# Design review: a minibinder for a Streptomyces tail assembly chaperone

The site on this Streptomyces tail assembly chaperone posed a mixed chemical problem. Its helices presented aromatic and aliphatic side chains, while acidic residues bordered them and continued into a loop. A binder had to cover the greasy surface while accommodating carboxylates, which are costly to remove from water.

Target sequence: MAILDFKALLAEAEKAPALELKGLKGETIKLRRFENLPGADFKSVLKYIDIIQSEKVSEEGKIDAMDKCLVAAADKKDGLRDALDKLPMSARNQVFTAWMEEGEAGNS

Starting binder, 66 residues: MEEELRRLLEELRRRREERSSPVADRLIDEIEDLLEEIRRSGGKPSEEQEARIRFAIFRASHFLRQ

Here is the predicted structure of the unmutated complex.
């Protein structure tokens, strides 16, 4: 008999974040892999990547959408939002690029 | 969607020829798998498959702009 334990599936999905960040106050912020996002956050990321890819959106608007993707993926959303608000656009883009590269690429 | 994946696959393979990249290798493998999944589904991916395809397209495009 095969029994699918939903709690075990959730626990396994949460064990391997795509990226860990050290927040401005020294706290650890974990960015989830796209495939491990809760449904609402999953839909948010899809919405924001559409904005990032739009030819009608300014570079600043695209960086703002990138921030929102990162917040959607984070376990500590308020802490990340506050930290991103204090970082220049180049640093925010660097965090976003790292998340993109560690998602599927960080898979073992 | 399928046409865009194939275009990105060609660009990723060219980038890999210029310089070895584990990120490019993983993206190529992922896109090849997605193309096979689309073929097996008769060109009608599920909502989950469609989301995976959209995200893969975005990640590949982002990588290639670097």
């Amino acid at each position: 008999m095969a029994i699918l334990d939903f709690k075990a599936l959730l626990a396994e999905a949460e064990k391997a974040p795509a990226l860990e960040l050290k927040g401005l106050k020294g706290e650890t912020i974990k960015l989830r892999r796209f495939e491990n996002l809760p449904g609402a956050d999953f839909k948010s990321v899809l919405k924001y990547i559409d904005i990032i890819q739009s030819e009608k959106v300014s570079e600043e608007g695209k960086i703002d959408a990138m921030d929102k993707c990162l917040v959607a993926a984070a376990d500590k959303k308020d802490g990340l939002r506050d930290a991103l608000d204090k970082l220049p656009m180049s640093a925010r883009n660097q965090v976003f690029t790292a998340w993109m590269e560690e998602g599927e690429a960080g898979n073992s | 969607m399928e046409e865009e994946l194939r275009r990105l696959l060609e660009e990723l393979r060219r980038r890999r020829e210029e310089r070895s990249s584990p990120v490019a290798d993983r993206l190529i493998d992922e896109i090849e798998d997605l193309l096979e999944e689309i073929r097996r589904s008769g060109g009608k991916p599920s909502e989950e498959q469609e989301a995976r395809i959209r995200f893969a397209i975005f990640r590949a495009s982002h990588f290639l702009r670097q």

Every structure and outcome here was computed, and none was measured.

The binder's third helix made most of the starting interface. Its F55 lay against target F34, W99 and M100, and its F58 against target I49, I52, Q53, F96 and M100. From the second helix, binder V23 met target E101. Each mutant was built on and compared with the baseline, the best design up to that point.

## 1. R54T/H62M

In the binder's third helix, R54 formed a salt bridge with target D50 and lay against L46, hydrogen bonding to its backbone. Binder H62 touched target T97 and M100. Predicted binding with R54T/H62M worsened, and the baseline stayed. The mutant could not be placed reliably, so no contacts were available to explain the loss.

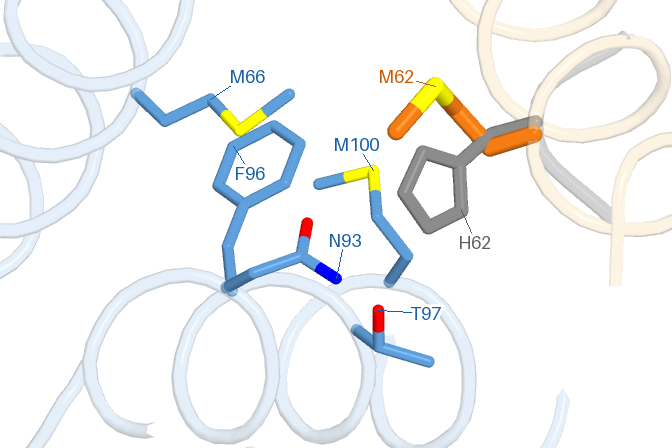
H62M overlaid on the earlier pose, with the old side chain gray, the new one orange, and target residues including F96, T97 and M100 blue. Dashes in these pictures mark polar contacts in a single prediction; the text counts only contacts that most of the models share.

## 2. K44R

Binder K44 sat in a loop without a consistent target partner. When K44R was tried, modelled binding held about steady. The arginine also found no partner, which probably made this conservative replacement neutral. Binder R59 gained a hydrogen bond to the target M100 backbone, but the mutant was not kept.

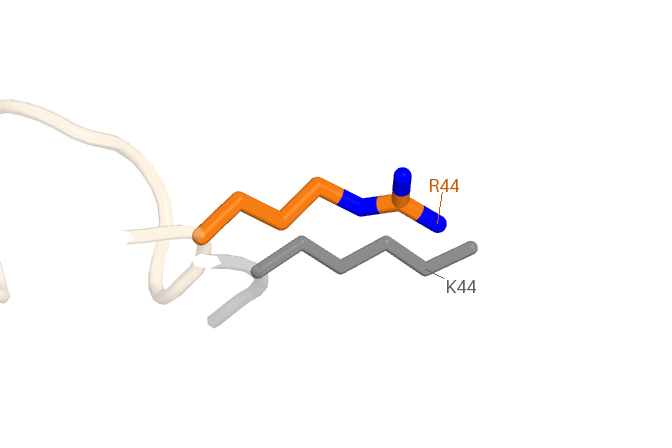
K44R, with no target residue near enough to draw.

## 3. R26I/H62T

R26, in the binder's second helix, touched target E104 and A105 and hydrogen bonded to the A105 backbone. Binder H62 rested on target T97 and M100. For R26I/H62T, predicted affinity was far lower than the baseline's. No dependable pose emerged, and the mutant was dropped without showing which replacement did the damage.

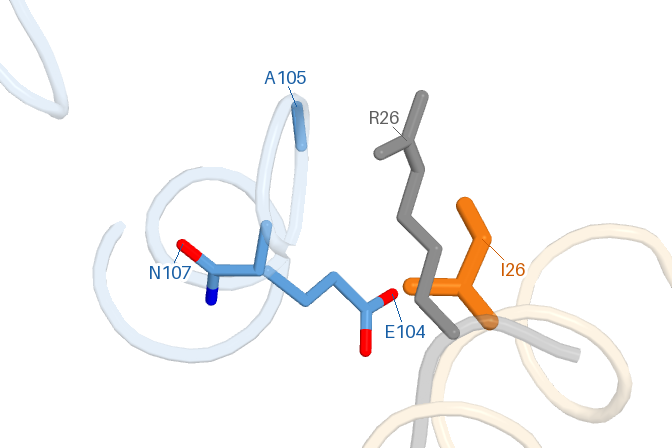
R26I beside target E104, A105 and N107.

## 4. R26W/R54V

These replacements removed the binder arginines that met target E104 and A105 (R26) and target L46 and D50 (R54). The thing to know about R26W/R54V was that it left the predicted interaction about the same. The tryptophan lay against target E101 and E104, while the valine only grazed target L46. Either the salt bridge was dispensable or the broad indole ring made up for its loss. The baseline was unchanged.

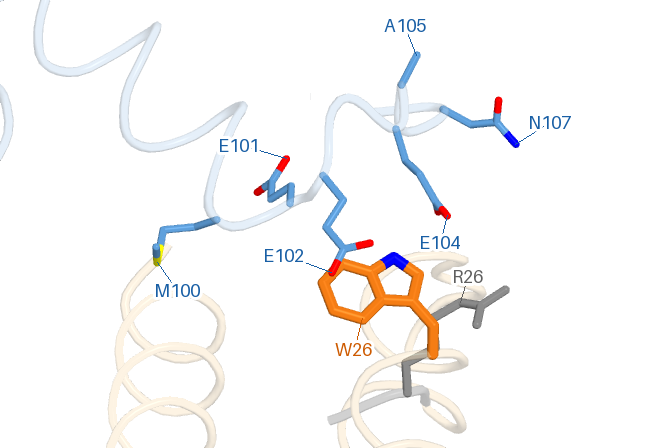
R26W among target residues including E101, E104 and A105.

## 5. R26S/R59Y

Binder R26 contacted target E104 and A105, and binder R59 reached the same glutamate from the third helix. Computed binding with R26S/R59Y worsened, and neither replacement was kept. Removing positive charge beside an acidic loop may have hurt, although the pose was too uncertain to support that explanation.

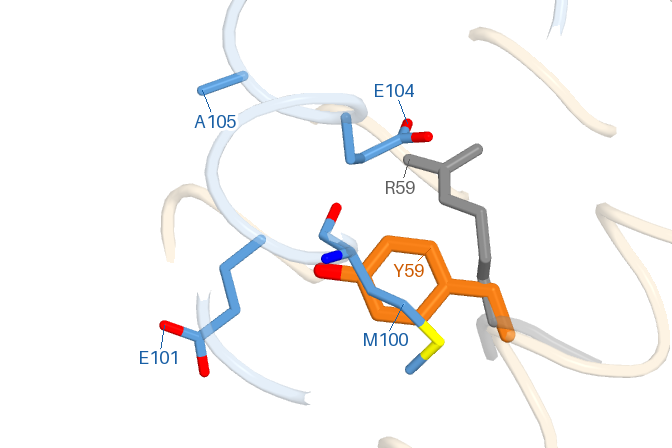
R59Y near target M100, E101, E104 and A105.

## 6. A51G

A51, in the binder's third helix, sat against target F42 and L46. A51G was tried, and modelled binding rose, making this mutant the baseline. The glycine only brushed target F34, F42 and L46, but binder F55 now reached target V45, and binder R26 hydrogen bonded to the target E101 backbone. Glycine usually costs helix stability, yet losing the methyl group plausibly let this helix settle more snugly against the target.

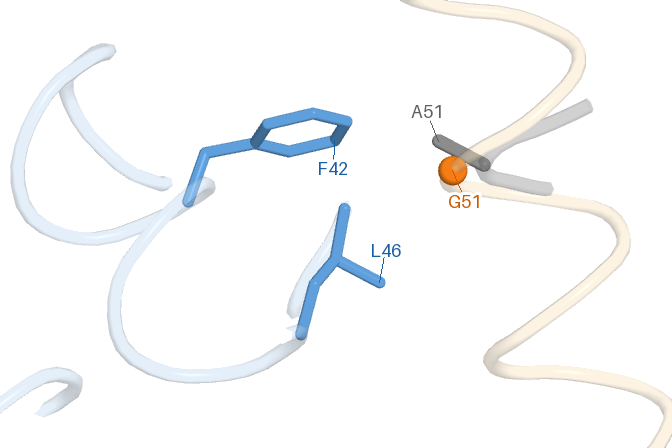
A51G opposite target F42 and L46.

## 7. R59L

In the new baseline, binder R59 lay against target M100 and E104, hydrogen bonding to the former's backbone and forming a salt bridge with the latter. Mutant R59L had lower predicted affinity and was set aside. Leucine still touched both residues but made neither polar interaction, and binder V23 and R26 lost contacts with target E101. A positive side chain probably suited this acidic neighborhood better than a hydrocarbon.

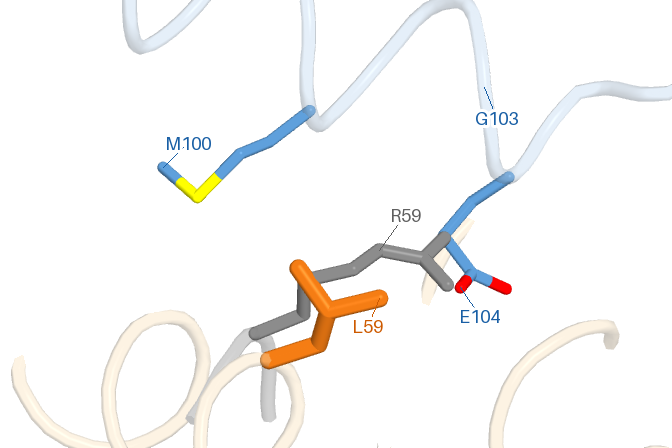
R59L beside target M100, G103 and E104.

## 8. R26Q/R54N

Binder R26 bonded to the target E101 backbone and touched E104, while binder R54 engaged target L46 and D50. The main point about R26Q/R54N was that it weakened the predicted interaction, so the baseline stood. Neutral amides can hydrogen bond but lack arginine's charge and reach. Without a trustworthy pose, that remained only a possible cause.

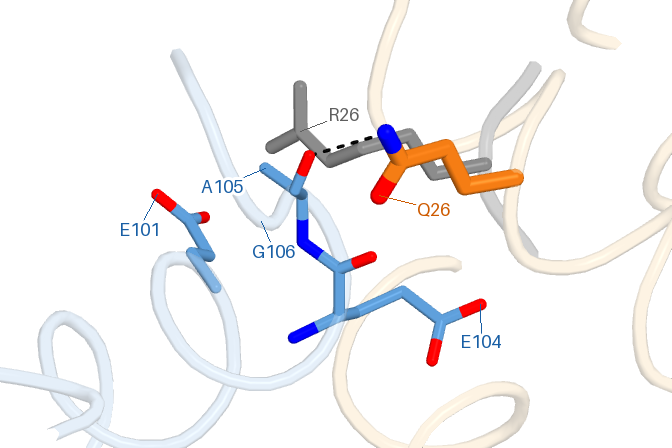
R26Q near target E101, E104, A105 and G106.

## 9. P22R

P22, in the binder's second helix, had no lasting contact with the target. Predicted binding with P22R held roughly level. The arginine reached target E104 without forming a salt bridge, and this peripheral contact apparently added little. The mutant was not adopted.

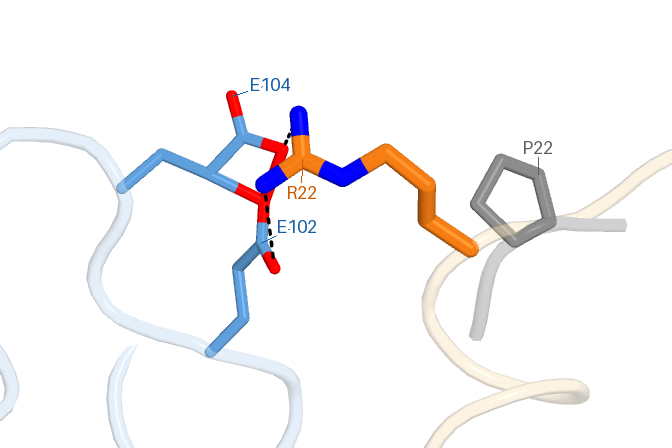
P22R beside target E102 and E104.

## 10. E47L/R54P

In the binder's third helix, E47 skimmed target F42 and K43, and R54 engaged target L46 and D50. When E47L/R54P was tried, modelled binding dropped, and the pair was discarded. The leucine found no regular partner, and the proline only grazed target L46 and I49. Binder R26 and R59 gained salt bridges to target E102, though R26 left target E104. Proline removed the arginine's polar interactions and may also have distorted the helix, but its effect was not isolated.

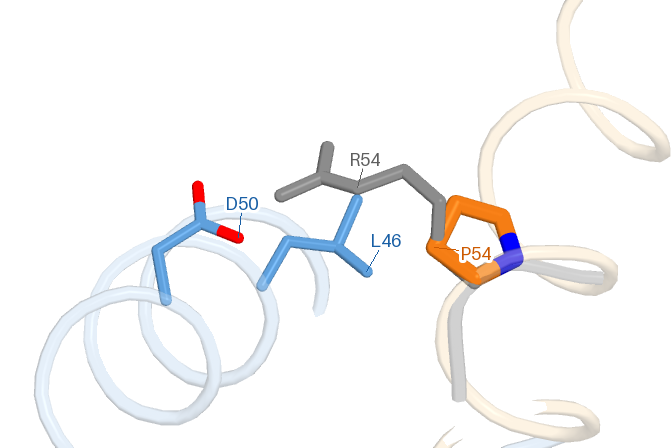
R54P opposite target L46 and D50.

## 11. R26W/R54D

Binder R26 met target E101 and E104, while binder R54 lay on target L46 and paired with D50. For R26W/R54D, computed affinity was far below that of the baseline, which was retained. No reliable pose was found. Since R26W had been tolerated alongside R54V, repulsion between the new aspartate and target D50 was a reasonable suspect, although that comparison spanned different baselines.

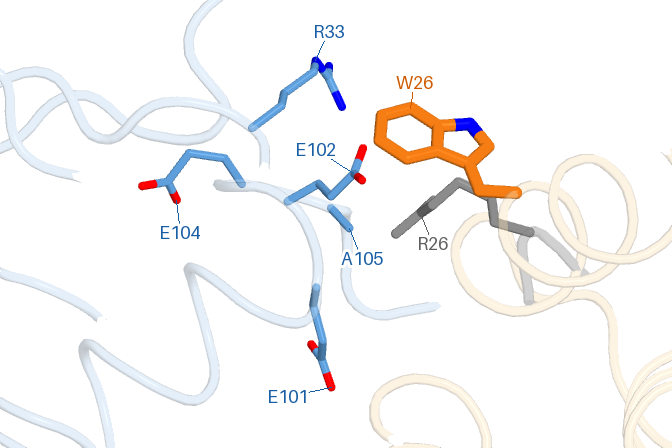
R26W with target residues including R33, E101, E102 and E104.

## 12. E48H/R59K

E48, in the binder's third helix, made only glancing contact with target F42. Binder R59 touched target M100 and E104, with a backbone hydrogen bond and a salt bridge respectively. The thing to know about E48H/R59K was that it greatly strengthened the predicted interaction. Both replacements joined A51G in the baseline.

The histidine settled against target F42, and binder R52 gained contact with target E35. The lysine stayed on target M100 without the arginine's hydrogen bond or salt bridge. Histidine plausibly suited the aromatic surface better than a carboxylate, while lysine preserved charge near the acidic loop, but neither could be credited separately.

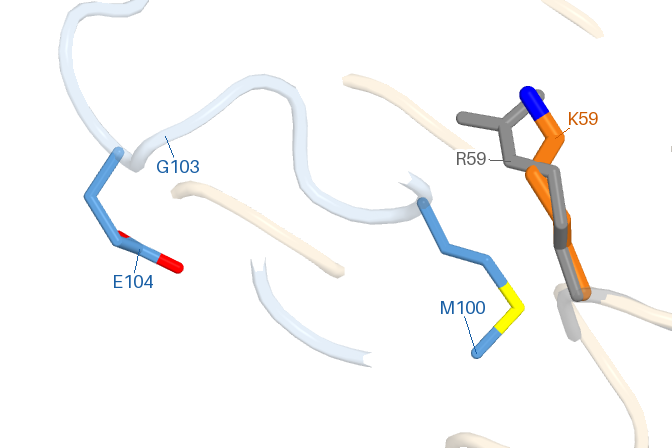
R59K beside target M100, G103 and E104.

## 13. R26Q/G51S

Binder R26 hydrogen bonded to the target E101 backbone, and binder G51 lightly touched target F34, F42 and L46. Predicted binding with R26Q/G51S worsened sharply, and the mutant was rejected. The glutamine met target E104 and the serine met target F42. However, binder H48 lost target F42, binder R52 lost target E35, and binder R54 lost its hydrogen bond to target L46. Even a small side chain at binder position 51 may have propped the helix away, though R26Q could have contributed.

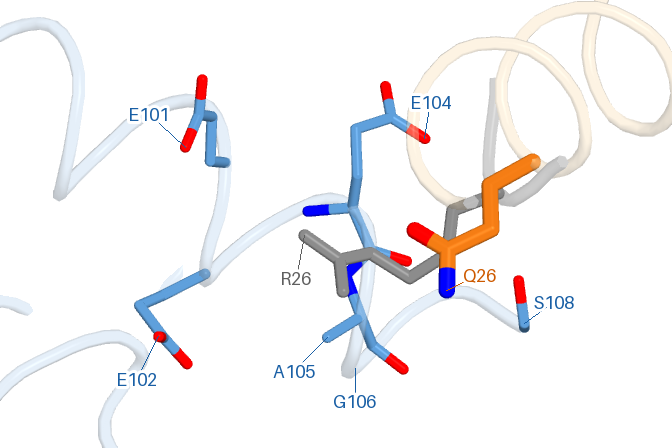
R26Q near target residues including E101, E102 and E104.

## 14. G51Y/H62F

Binder G51 brushed target F34, F42 and L46, and binder H62 now rested only on target M100. G51Y/H62F was tried, and modelled binding dropped steeply, leaving the baseline in place. The tyrosine contacted target F42 and L46, and the phenylalanine target F96, T97 and M100. Yet binder H48, R52 and R54 lost the same interactions as in the previous mutant. The repeated pattern suggested crowding at binder position 51, the only position changed in both.

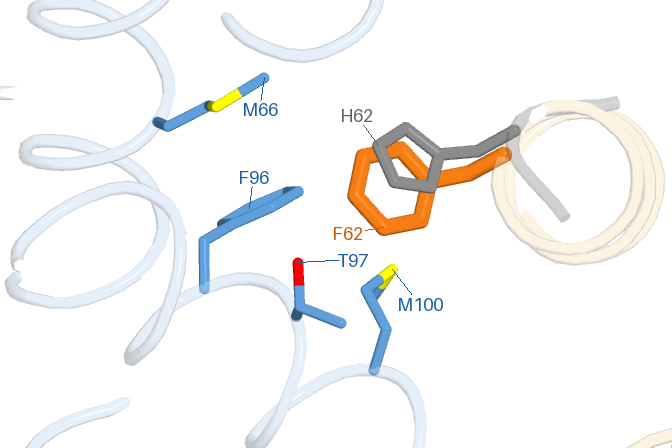
H62F with target M66, F96, T97 and M100.

## 15. R26S/G51R

This pair replaced binder R26, bonded to the target E101 backbone, and binder G51, close to target F34, F42 and L46. Mutant R26S/G51R had far lower predicted affinity than the baseline and was not kept. Its placement was too uncertain to interpret, though a long, charged side chain seemed a poor match for that tight hydrophobic patch.

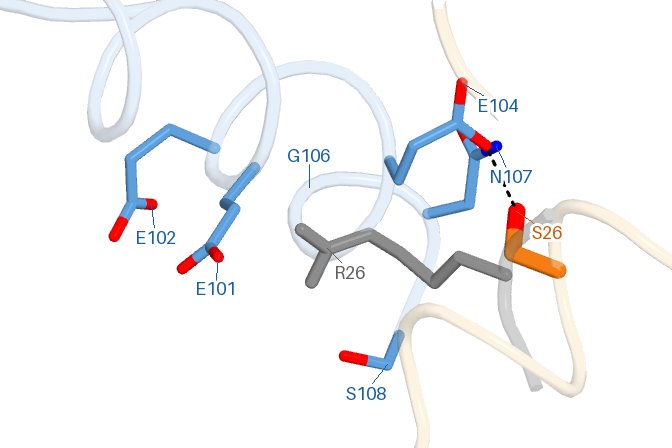
R26S near target residues including E101, E102 and E104.

## 16. P22R/R52L

Binder P22 still lacked a consistent partner, and R52, in the binder's third helix, leaned on target E35. What mattered about P22R/R52L was that it strengthened the predicted interaction, and both replacements were carried forward. The new arginine touched target E104, while the leucine kept target E35 and added F34 and F42. Because P22R alone had been neutral on an earlier baseline, the leucine's fit against these aromatic rings was the likelier source of the gain.

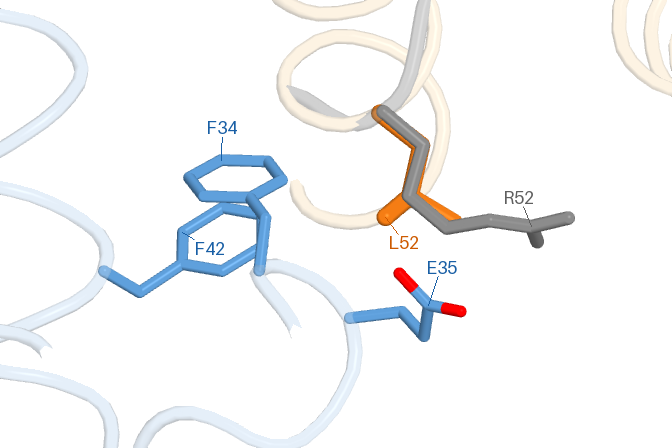
R52L against target F34, E35 and F42.

## The resulting design and what the target wants

The best design carried P22R/E48H/A51G/R52L/R59K. It was predicted to bind far better than the start, with a confidently modelled interface.

Final sequence: MEEELRRLLEELRRRREERSSRVADRLIDEIEDLLEEIRRSGGKPSEHQEGLIRFAIFKASHFLRQ

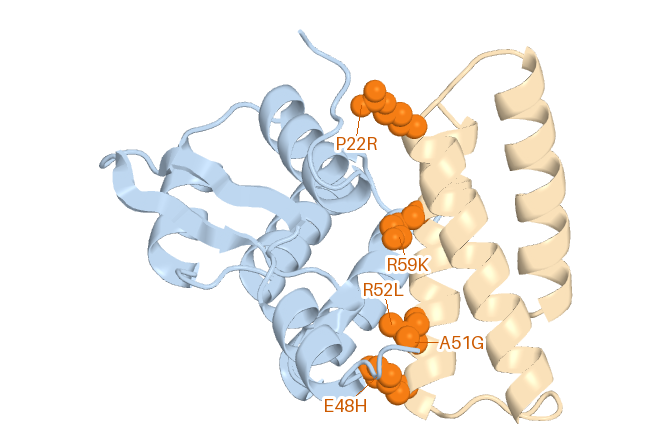
The whole final complex, with the target pale blue, the binder pale orange, and side chains that differ from the start as orange spheres.

The predictions favored a helix lying close along the target's hydrophobic face. Binder F55 and F58 formed its aromatic center, covering target F34, V45, I49, I52, F96, W99 and M100, although neither was ever varied. Around target F34, F42 and L46, the preferred binder had glycine at 51, flanked by histidine at 48 and leucine at 52 in place of charged residues. Of these gains, only glycine's was shown in isolation.

Along the acidic border, the predictions favored long, positive side chains: binder R54 at target D50, binder R26 at the target E101 backbone, and binder K59 on target M100 near the loop. Binder R22 appeared optional, and the neutral R26W/R54V mutant suggested that those arginines were not irreplaceable. Binder V23 and H62 completed the interface, and every mutant that replaced H62 fared worse, always with a second change present.

The predictions argued against leucine at binder position 59 and, on evidence from paired replacements, against proline or aspartate at 54. Most consistently, they disfavored any of the side chains tried at binder position 51, even those that made contacts of their own.